The target is a bacterial protein annotated as the substrate-binding component of a phosphate ABC transporter, and the sequence here may cover just one domain. Its binding site spans helices and loops, mixing hydrophobic side chains with positively charged ones.

Target sequence: MKTAIIIFLSTIMLSTLSSADEYVVISNPKMKDLSTTQIKAIFLKKITVIDSINAVPVNLGAMDPIREKFENKIVEMNFERLKSYWTKEHYIGKRPPVSMQSEESVKTFIKNVEGAIGYINAKNLDNSVKVLYRWSE

The binder is an antibody Fv, numbered sequentially along each chain.

Starting design: VH: EVQLVQSGAEVKKPGASVKVSCKASGYTFTNYYVHWVRQAPGQGLEWIGYIIVAIRVPTYARKFQGRVTMTADTSTSTVYMELSSLRSEDTAVYYCARSALFRYTGMDYWGQGTLVTVSS VL: DVQVTQSPSSLSASVGDRVTITCRSSQSLSNPDGNGKLSWYLHKPGKAPQLLIYEVSSRASGVPDRFSGSGSGTDFTLTISSLQPEDFATYYCQQSLAVPYTFGQGTKVEIK

In silico complex, binder last:
């Protein structure tokens, strides 16, 4: 039936027109490979040292849509849960990761700071940093 | 004691450039951002940008993008702000101020200010 | 850009008065980092600005207890519980949620 083929082709074309962006979690080249569970724990400041290297998590700014994608995918917490988490942690002296206002600032920080871990759009990736994890949205 | 000491007043003609220095002492220079903030006569405070000293990466307000350059020299503990293509509207007192990189507590220490006058 | 607007633009007060200054943001300063990104500064002619309050309500080191900050979302307040002679100055709020880190237009507190 010609109608079923047309519907199938339309579905394929919609998928190809809606190209997914790819994102990467990146680290200083000296960092070892980490699981997503370890990356999550580092960003929540539940783990602060890996193999004698101080872990230094780096966020993008609060209004950056890439930050929301990372936090949903890797940290597995939405805006309201994270706000509550860091409000509570404040009372015991813990502070959220430092925020950078551009992906280029994140890359530069990660190149230059041992133990730094951050995230960017894969299109901005280069050979100066190590990829820990890759995902599509 | 934490101090930020700025270079002296400057008089410039329209179209020129000015470079203001801010020398830091009494703290670990690389643990801080350094911001630049200006105040034109009769106006409020205006944020220009900051530089992350540890990695020498600046971030500028869009209004100043293309005219401002911020640099840091860790060997002299000095930050510089250069503003080019000066206009009369750029007449202001320019301040440097620090904020902590890893625990943000606002701009807690400020330089004394540098008057830049742009007149023909 | 995120704008912040202060009210009033100026006020006259006497030593001992309670002074309240408001700051309104064009968008919410709520964020996943927990505390709001709003600071208050004091500025006197011929002097550098001085940080009073950061993260909405945290007093900076050395700032007297008579200064307090409050608010959430888009609405924030600086309160001076009992005005002192050294408090006659211009006060600015500033948001640091997003670049550019905009200041309010200022509130001048003058002797009555």
């Amino acid at each position: 039936m010609k109608t079923a083929i047309i519907i199938f082709l339309s579905t394929i074309m919609l998928s190809t027109l809606s190209s997914a962006d790819e994102y990467v979690v990146i680290s200083n080249p000296k960092m070892k490979d980490l699981s997503t569970t370890q990356i999550k724990a580092i960003f929540l400041k539940k783990i602060t040292v890996i193999d004698s290297i101080n872990a230094v998590p780096v966020n993008l700014g609060a209004m950056d849509p890439i930050r929301e994608k990372f936090e949903n995918k890797i940290v597995e917490m939405n805006f309201e849960r994270l706000k509550s988490y860091w409000t509570k942690e404040h009372y015991i002296g813990k502070r959220p990761p430092v925020s950078m206002q551009s992906e280029e600032s994140v890359k530069t920080f990660i190149k230059n700071v041992e133990g730094a871990i951050g995230y960017i759009n894969a299109k901005n990736l280069d050979n100066s940093v190590k990829v820990l994890y890759r995902w599509s949205e | 004691e934490v101090q930020l000491v700025q270079s002296g007043a400057e008089v410039k003609k329209p179209g020129a450039s000015v470079k203001v220095s801010c020398k830091a002492s009494g703290y670990t220079f690389t643990n801080y951002y350094v911001h630049w903030v200006r105040q034109a006569p009769g106006q409020g405070l205006e944020w220009i940008g900051y530089i992350i000293v540890a990695i020498r990466v600046p971030t500028y307000a869009r209004k100043f993008q293309g005219r401002v350059t911020m640099t840091a020299d860790t060997s002299t503990s000095t930050v510089y702000m250069e503003l080019s293509s000066l206009r009369s509207e750029d007449t202001a007192v320019y301040y440097c101020a620090r904020s902590a990189l890893f625990r943000y507590t606002g701009m807690d220490y400020w330089g004394q200010g540098t008057l830049v006058t742009v007149s023909s | 850009d995120v704008q912040v607007t202060q009210s009033p633009s100026s006020l006259s007060a006497s030593v001992g008065d309670r002074v309240t200054i408001t700051c309104r943001s064009s968008q919410s300063l709520s964020n996943p980092d927990g505390n709001g990104k709003l600071s208050w500064y004091l500025h006197k002619p011929g002097k550098a600005p001085q940080l009073l309050i950061y993260e909405v309500s945290s007093r900076a080191s050395g700032v007297p207890d008579r200064f307090s900050g409050s608010g959430s979302g888009t609405d924030f307040t600086l309160t001076i519980s009992s005005l002192q002679p050294e408090d006659f100055a211009t006060y600015y709020c500033q948001q640091s949620l997003a670049v550019p880190y905009t200041f309010g237009q200022g509130t001048k507190v003058e002797i009555k």

At the outset, heavy-chain loops cover the target's V98, M100, T108 and F109, while the light chain reaches its M63, R67, F79 and L82. Both chains approach target R95. Each trial is compared with the parent, meaning the best design so far. All structures and outcomes are computed rather than measured, so real binding may differ.

Heavy-chain Y50 grazes target Q101, and light-chain G34 lightly touches target K83, W86 and T87. What does heavy-chain Y50R + light-chain G34K do to affinity? It is predicted to lower it sharply. The variant cannot be placed reliably on the target. Extra positive charge may suit this site poorly, but neither edit can be blamed alone.

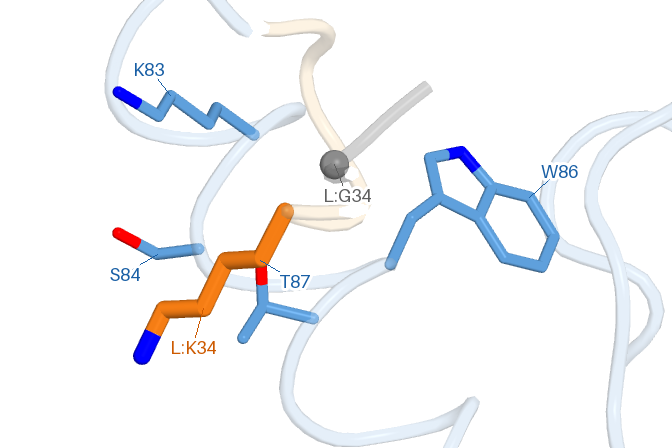
Light-chain G34K is laid onto the parent's pose, with the old residue in gray, the new one in orange and target K83, S84, W86 and T87 in blue. Each close-up shows one of several predicted models, with close polar atoms joined by dashes; the text counts only contacts that most of the models share.

Light-chain P32, in CDR-L1, nestles against target A62, F79 and L82. Where does P32V stand relative to the parent? Far behind in predicted binding. Valine keeps F79 and L82 and adds a backbone hydrogen bond with target K83, but loses A62. Proline's ring restricts the backbone, so it may hold the loop in a shape that fits.

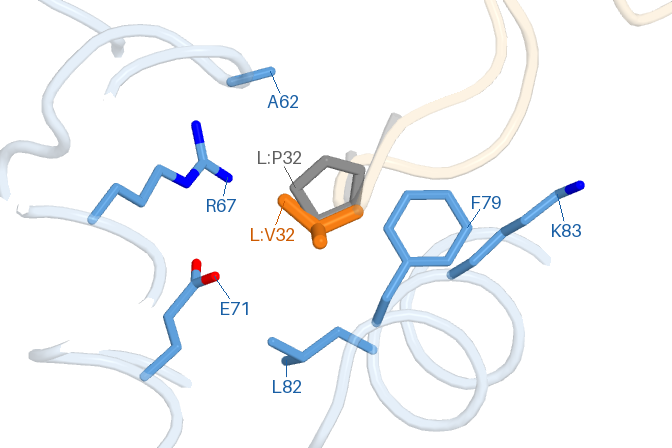
Light-chain P32V is shown with target A62, F79, L82 and K83.

Light-chain D33 forms a salt bridge with target R67 and rests against target P96. Is D33K worth making for tighter binding? No, it is expected to bind far worse. No dependable pose emerges, plausibly because reversing the charge turns attraction to R67 into repulsion.

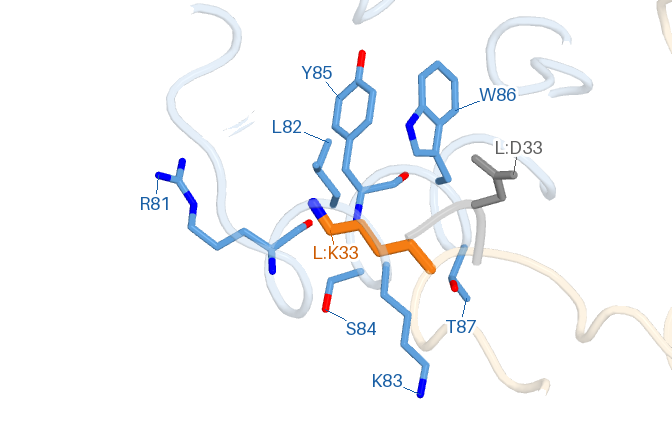
Light-chain D33K is laid onto the parent's pose, beside target residues R81 through T87.

Heavy-chain R103, in CDR-H3, sits close to another positive charge, target R95. Is R103Y likely to harm binding? No, it is predicted to help, and the variant becomes the parent. Tyrosine lies against R95, probably relieving repulsion while offering an aromatic face to the arginine.

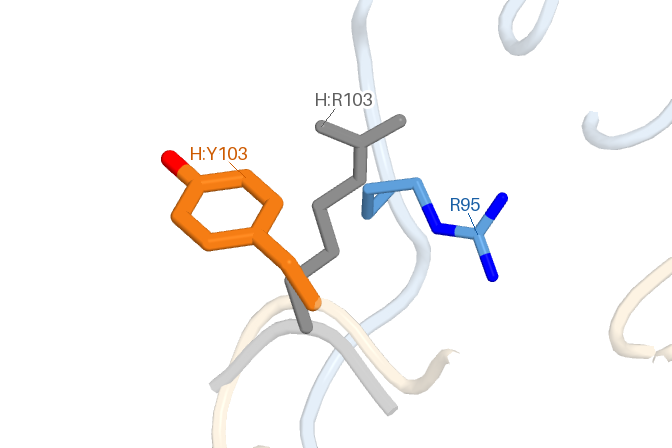
Heavy-chain R103Y is shown next to target R95.

Heavy-chain V57 touches target T108, and heavy-chain F102 meets target F109. What does V57P+F102Y do to affinity? Predicted affinity falls steeply, and the binding geometry becomes uncertain. Proline could distort CDR-H2, or tyrosine's hydroxyl could be unwelcome in a hydrophobic patch; this trial cannot separate the two.

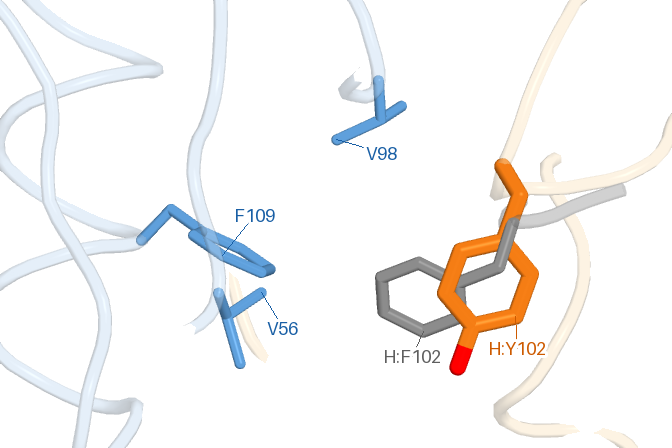
Heavy-chain F102Y is shown with target V56, V98 and F109.

Heavy-chain I52, in CDR-H2, leans on target M100. How does I52L compare with the parent? It is about level in modelled binding, so isoleucine stays. Leucine keeps M100 and also reaches target F109, while light-chain P32 gains a backbone hydrogen bond with target K83. The added contacts bring no clear benefit, which suggests that either hydrophobic side chain does the job.

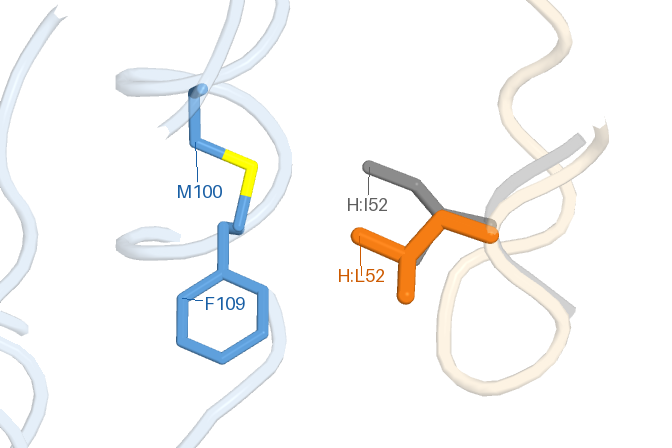
Heavy-chain I52L appears beside target M100 and F109.

Heavy-chain Y50 skims target Q101, while light-chain P32 fits against target A62, F79 and L82. Is heavy-chain Y50T + light-chain P32I worth synthesizing? No, the prediction is for much weaker binding. There is no trustworthy pose to inspect. The result echoes P32V, another branched replacement for the proline, although Y50T may contribute too.

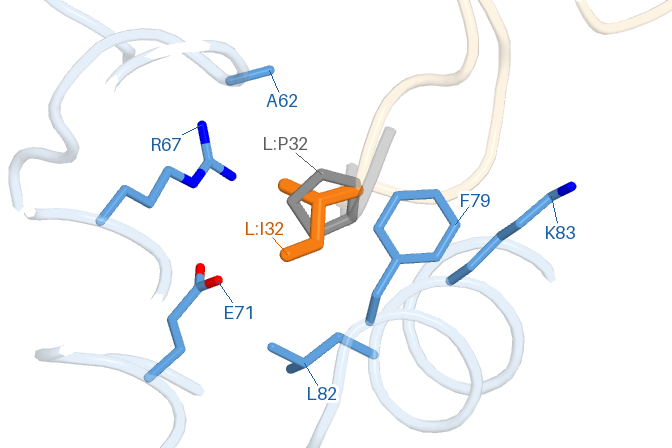
Light-chain P32I is shown among target A62, R67, F79 and L82.

Heavy-chain Y104 makes only glancing contact with target R95, and light-chain D33 pairs with target R67 beside P96. Is heavy-chain Y104I + light-chain D33E likely to be harmful? Yes, severely so in the prediction. The variant's placement is unresolved. Glutamate keeps the charge but is longer, so the salt bridge may depend on exact reach, though Y104I could also be responsible.

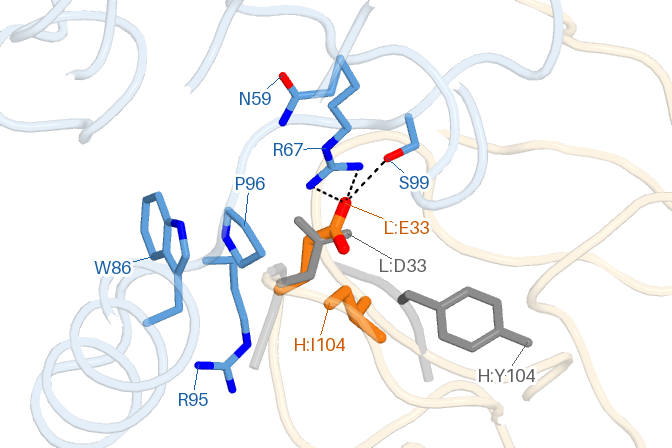
Light-chain D33E and heavy-chain Y104I are shown with target R67, W86, R95 and P96.

Light-chain G34 brushes the target helix bearing K83, W86 and T87. What does G34S do to affinity? It lowers computed affinity greatly. Serine retains only a faint contact with K83, which hardly explains so large a drop. Since G34K was also part of a poor variant, the loop may need glycine's small size or backbone freedom.

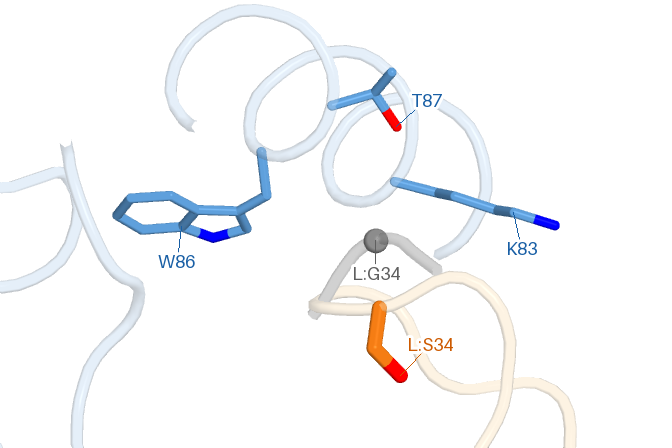
Light-chain G34S appears alongside target K83, W86 and T87.

Heavy-chain Y104 still only just reaches target R95. Where does Y104Q stand against the parent? Ahead in predicted binding, and the edit is carried forward. Glutamine hydrogen-bonds to the backbone of target P96, and the backbone of heavy-chain Y103 gains a hydrogen bond to R95. These bonds may outweigh the cost of light-chain K37 now sitting near the similarly charged R95.

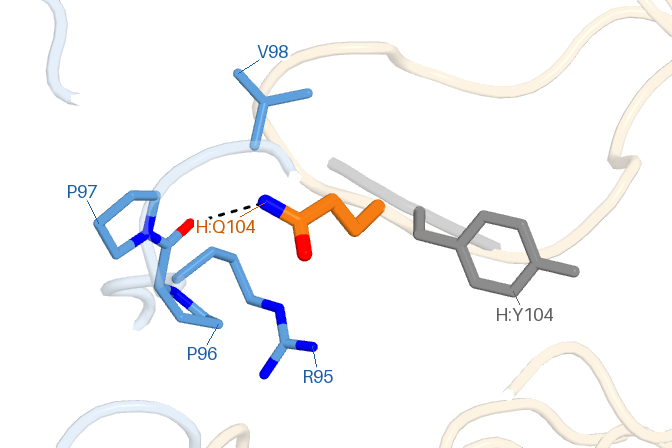
Heavy-chain Y104Q is shown with target R95, P96, P97 and V98.

Heavy-chain Q104 now bonds to the target backbone at P96. Is Q104E worth making to tighten binding? No, it is expected to bind worse. Glutamate merely grazes target R95, and the P96 bond disappears, as do hydrogen bonds from heavy-chain Y103 to R95 and light-chain S58 to target H90. Light-chain G34 gains a backbone bond to target T87 and light-chain K37 no longer crowds R95, but this apparently falls short. A likely reason is that glutamine can donate a hydrogen bond to a backbone carbonyl, whereas charged glutamate cannot.

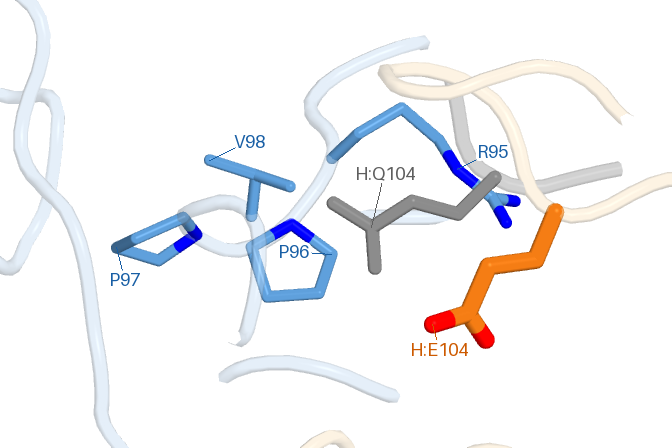
Heavy-chain Q104E appears beside the target stretch from R95 to V98.

Heavy-chain I55 rests on a target helix at T108 and F109. Is I55L likely to hurt? Yes, predicted binding is far weaker. Without a reliable pose, contacts cannot explain why. The same swap is tolerated at heavy-chain position 52, so position 55 may depend more on isoleucine's branching close to the backbone.

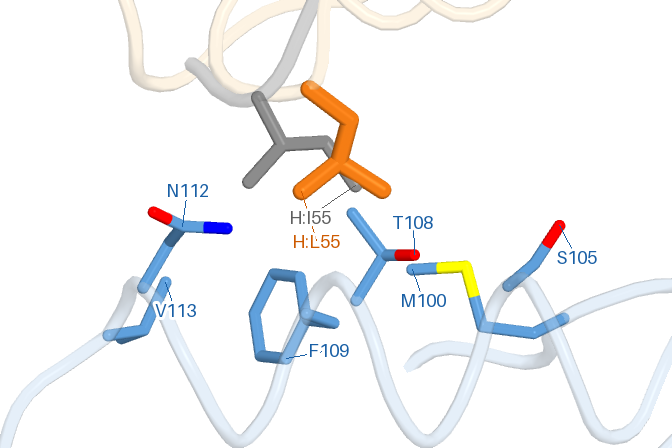
Heavy-chain I55L is shown with target S105, T108, F109 and N112.

Light-chain S30 lies against target F79, and light-chain N35 now has only slight contact with target T87. What does S30D+N35F do to affinity? It raises predicted affinity, and both edits join the parent. Aspartate keeps F79 and adds a salt bridge with target K83, while phenylalanine spreads across target T87, H90 and Y91. Light-chain P32 also regains target A62, and light-chain K37 is no longer close to target R95. The hydrogen bonds from heavy-chain Q104 to target P96 and light-chain S58 to target H90 are lost. Charge pairing and aromatic packing may both help, but their shares are unknown.

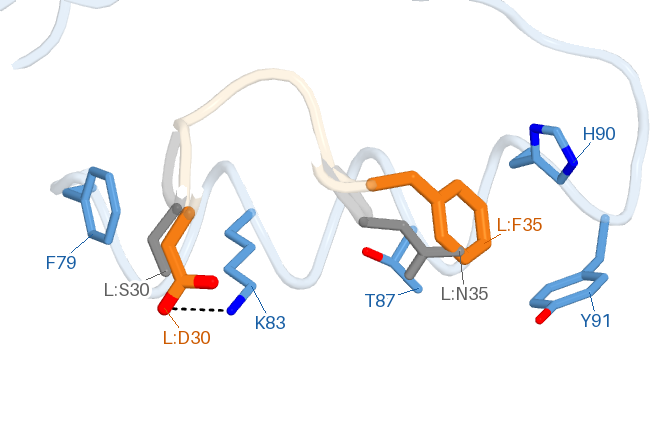
Light-chain S30D+N35F is shown with target F79, K83, T87, H90 and Y91.

Light-chain D30 touches target F79 and K83, forming a salt bridge with the latter. Where does D30V land relative to the parent? Behind it in predicted binding, so aspartate stays. Valine touches both residues but loses the salt bridge, suggesting that the charge matters beyond simply filling the space.

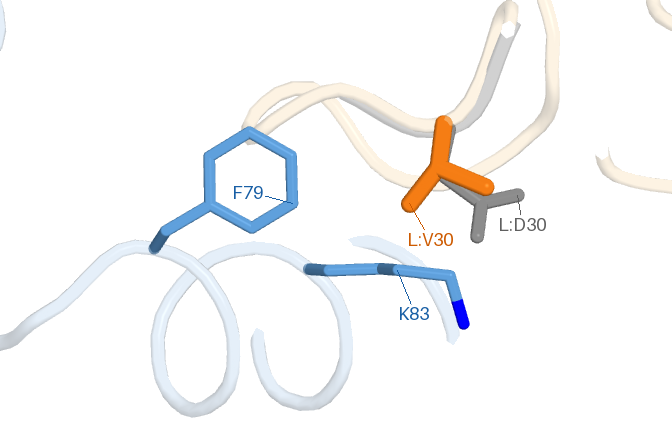
Light-chain D30V appears next to target F79 and K83.

The best design overall carries heavy-chain R103Y+Y104Q and light-chain S30D+N35F. It is predicted to bind far better than the start, with a confidently modelled interface.

Final design: VH: EVQLVQSGAEVKKPGASVKVSCKASGYTFTNYYVHWVRQAPGQGLEWIGYIIVAIRVPTYARKFQGRVTMTADTSTSTVYMELSSLRSEDTAVYYCARSALFYQTGMDYWGQGTLVTVSS VL: DVQVTQSPSSLSASVGDRVTITCRSSQSLDNPDGFGKLSWYLHKPGKAPQLLIYEVSSRASGVPDRFSGSGSGTDFTLTISSLQPEDFATYYCQQSLAVPYTFGQGTKVEIK

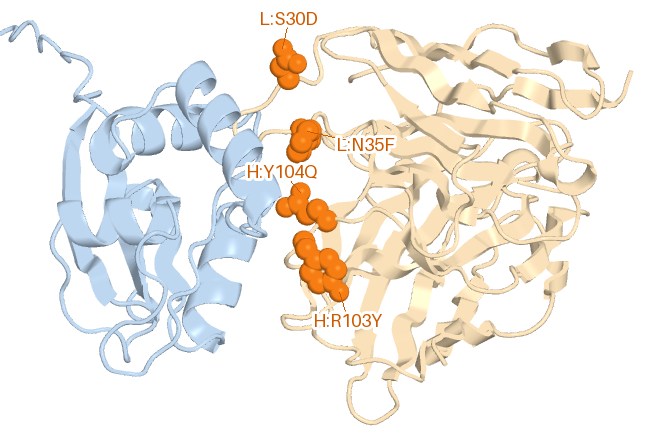
The whole final complex is shown with the target in pale blue, the binder in pale orange and the side chains that differ from the start as orange spheres.

The predictions favor a binder that meets this target's positive charges with well-placed acids: light-chain D30 for target K83, D33 for target R67 and E55 for target R95, though E55 is never varied. Placement matters, because near R95 the heavy chain does best with neutral residues, tyrosine at 103 and glutamine at 104, even though the glutamine's bond to target P96 is absent from the final model.

They also favor closely fitted hydrophobic side chains. Heavy-chain I52, I55, V57, L101 and F102 cover the target patch around V98, M100, T108 and F109. In the light chain, P32 fits against target F79 and L82, F35 covers target H90 and Y91, and L97 meets target M63. The changes to avoid, by these predictions, are positive charge facing the target's arginines, replacing light-chain P32 or G34, and even a modest change of shape at heavy-chain I55.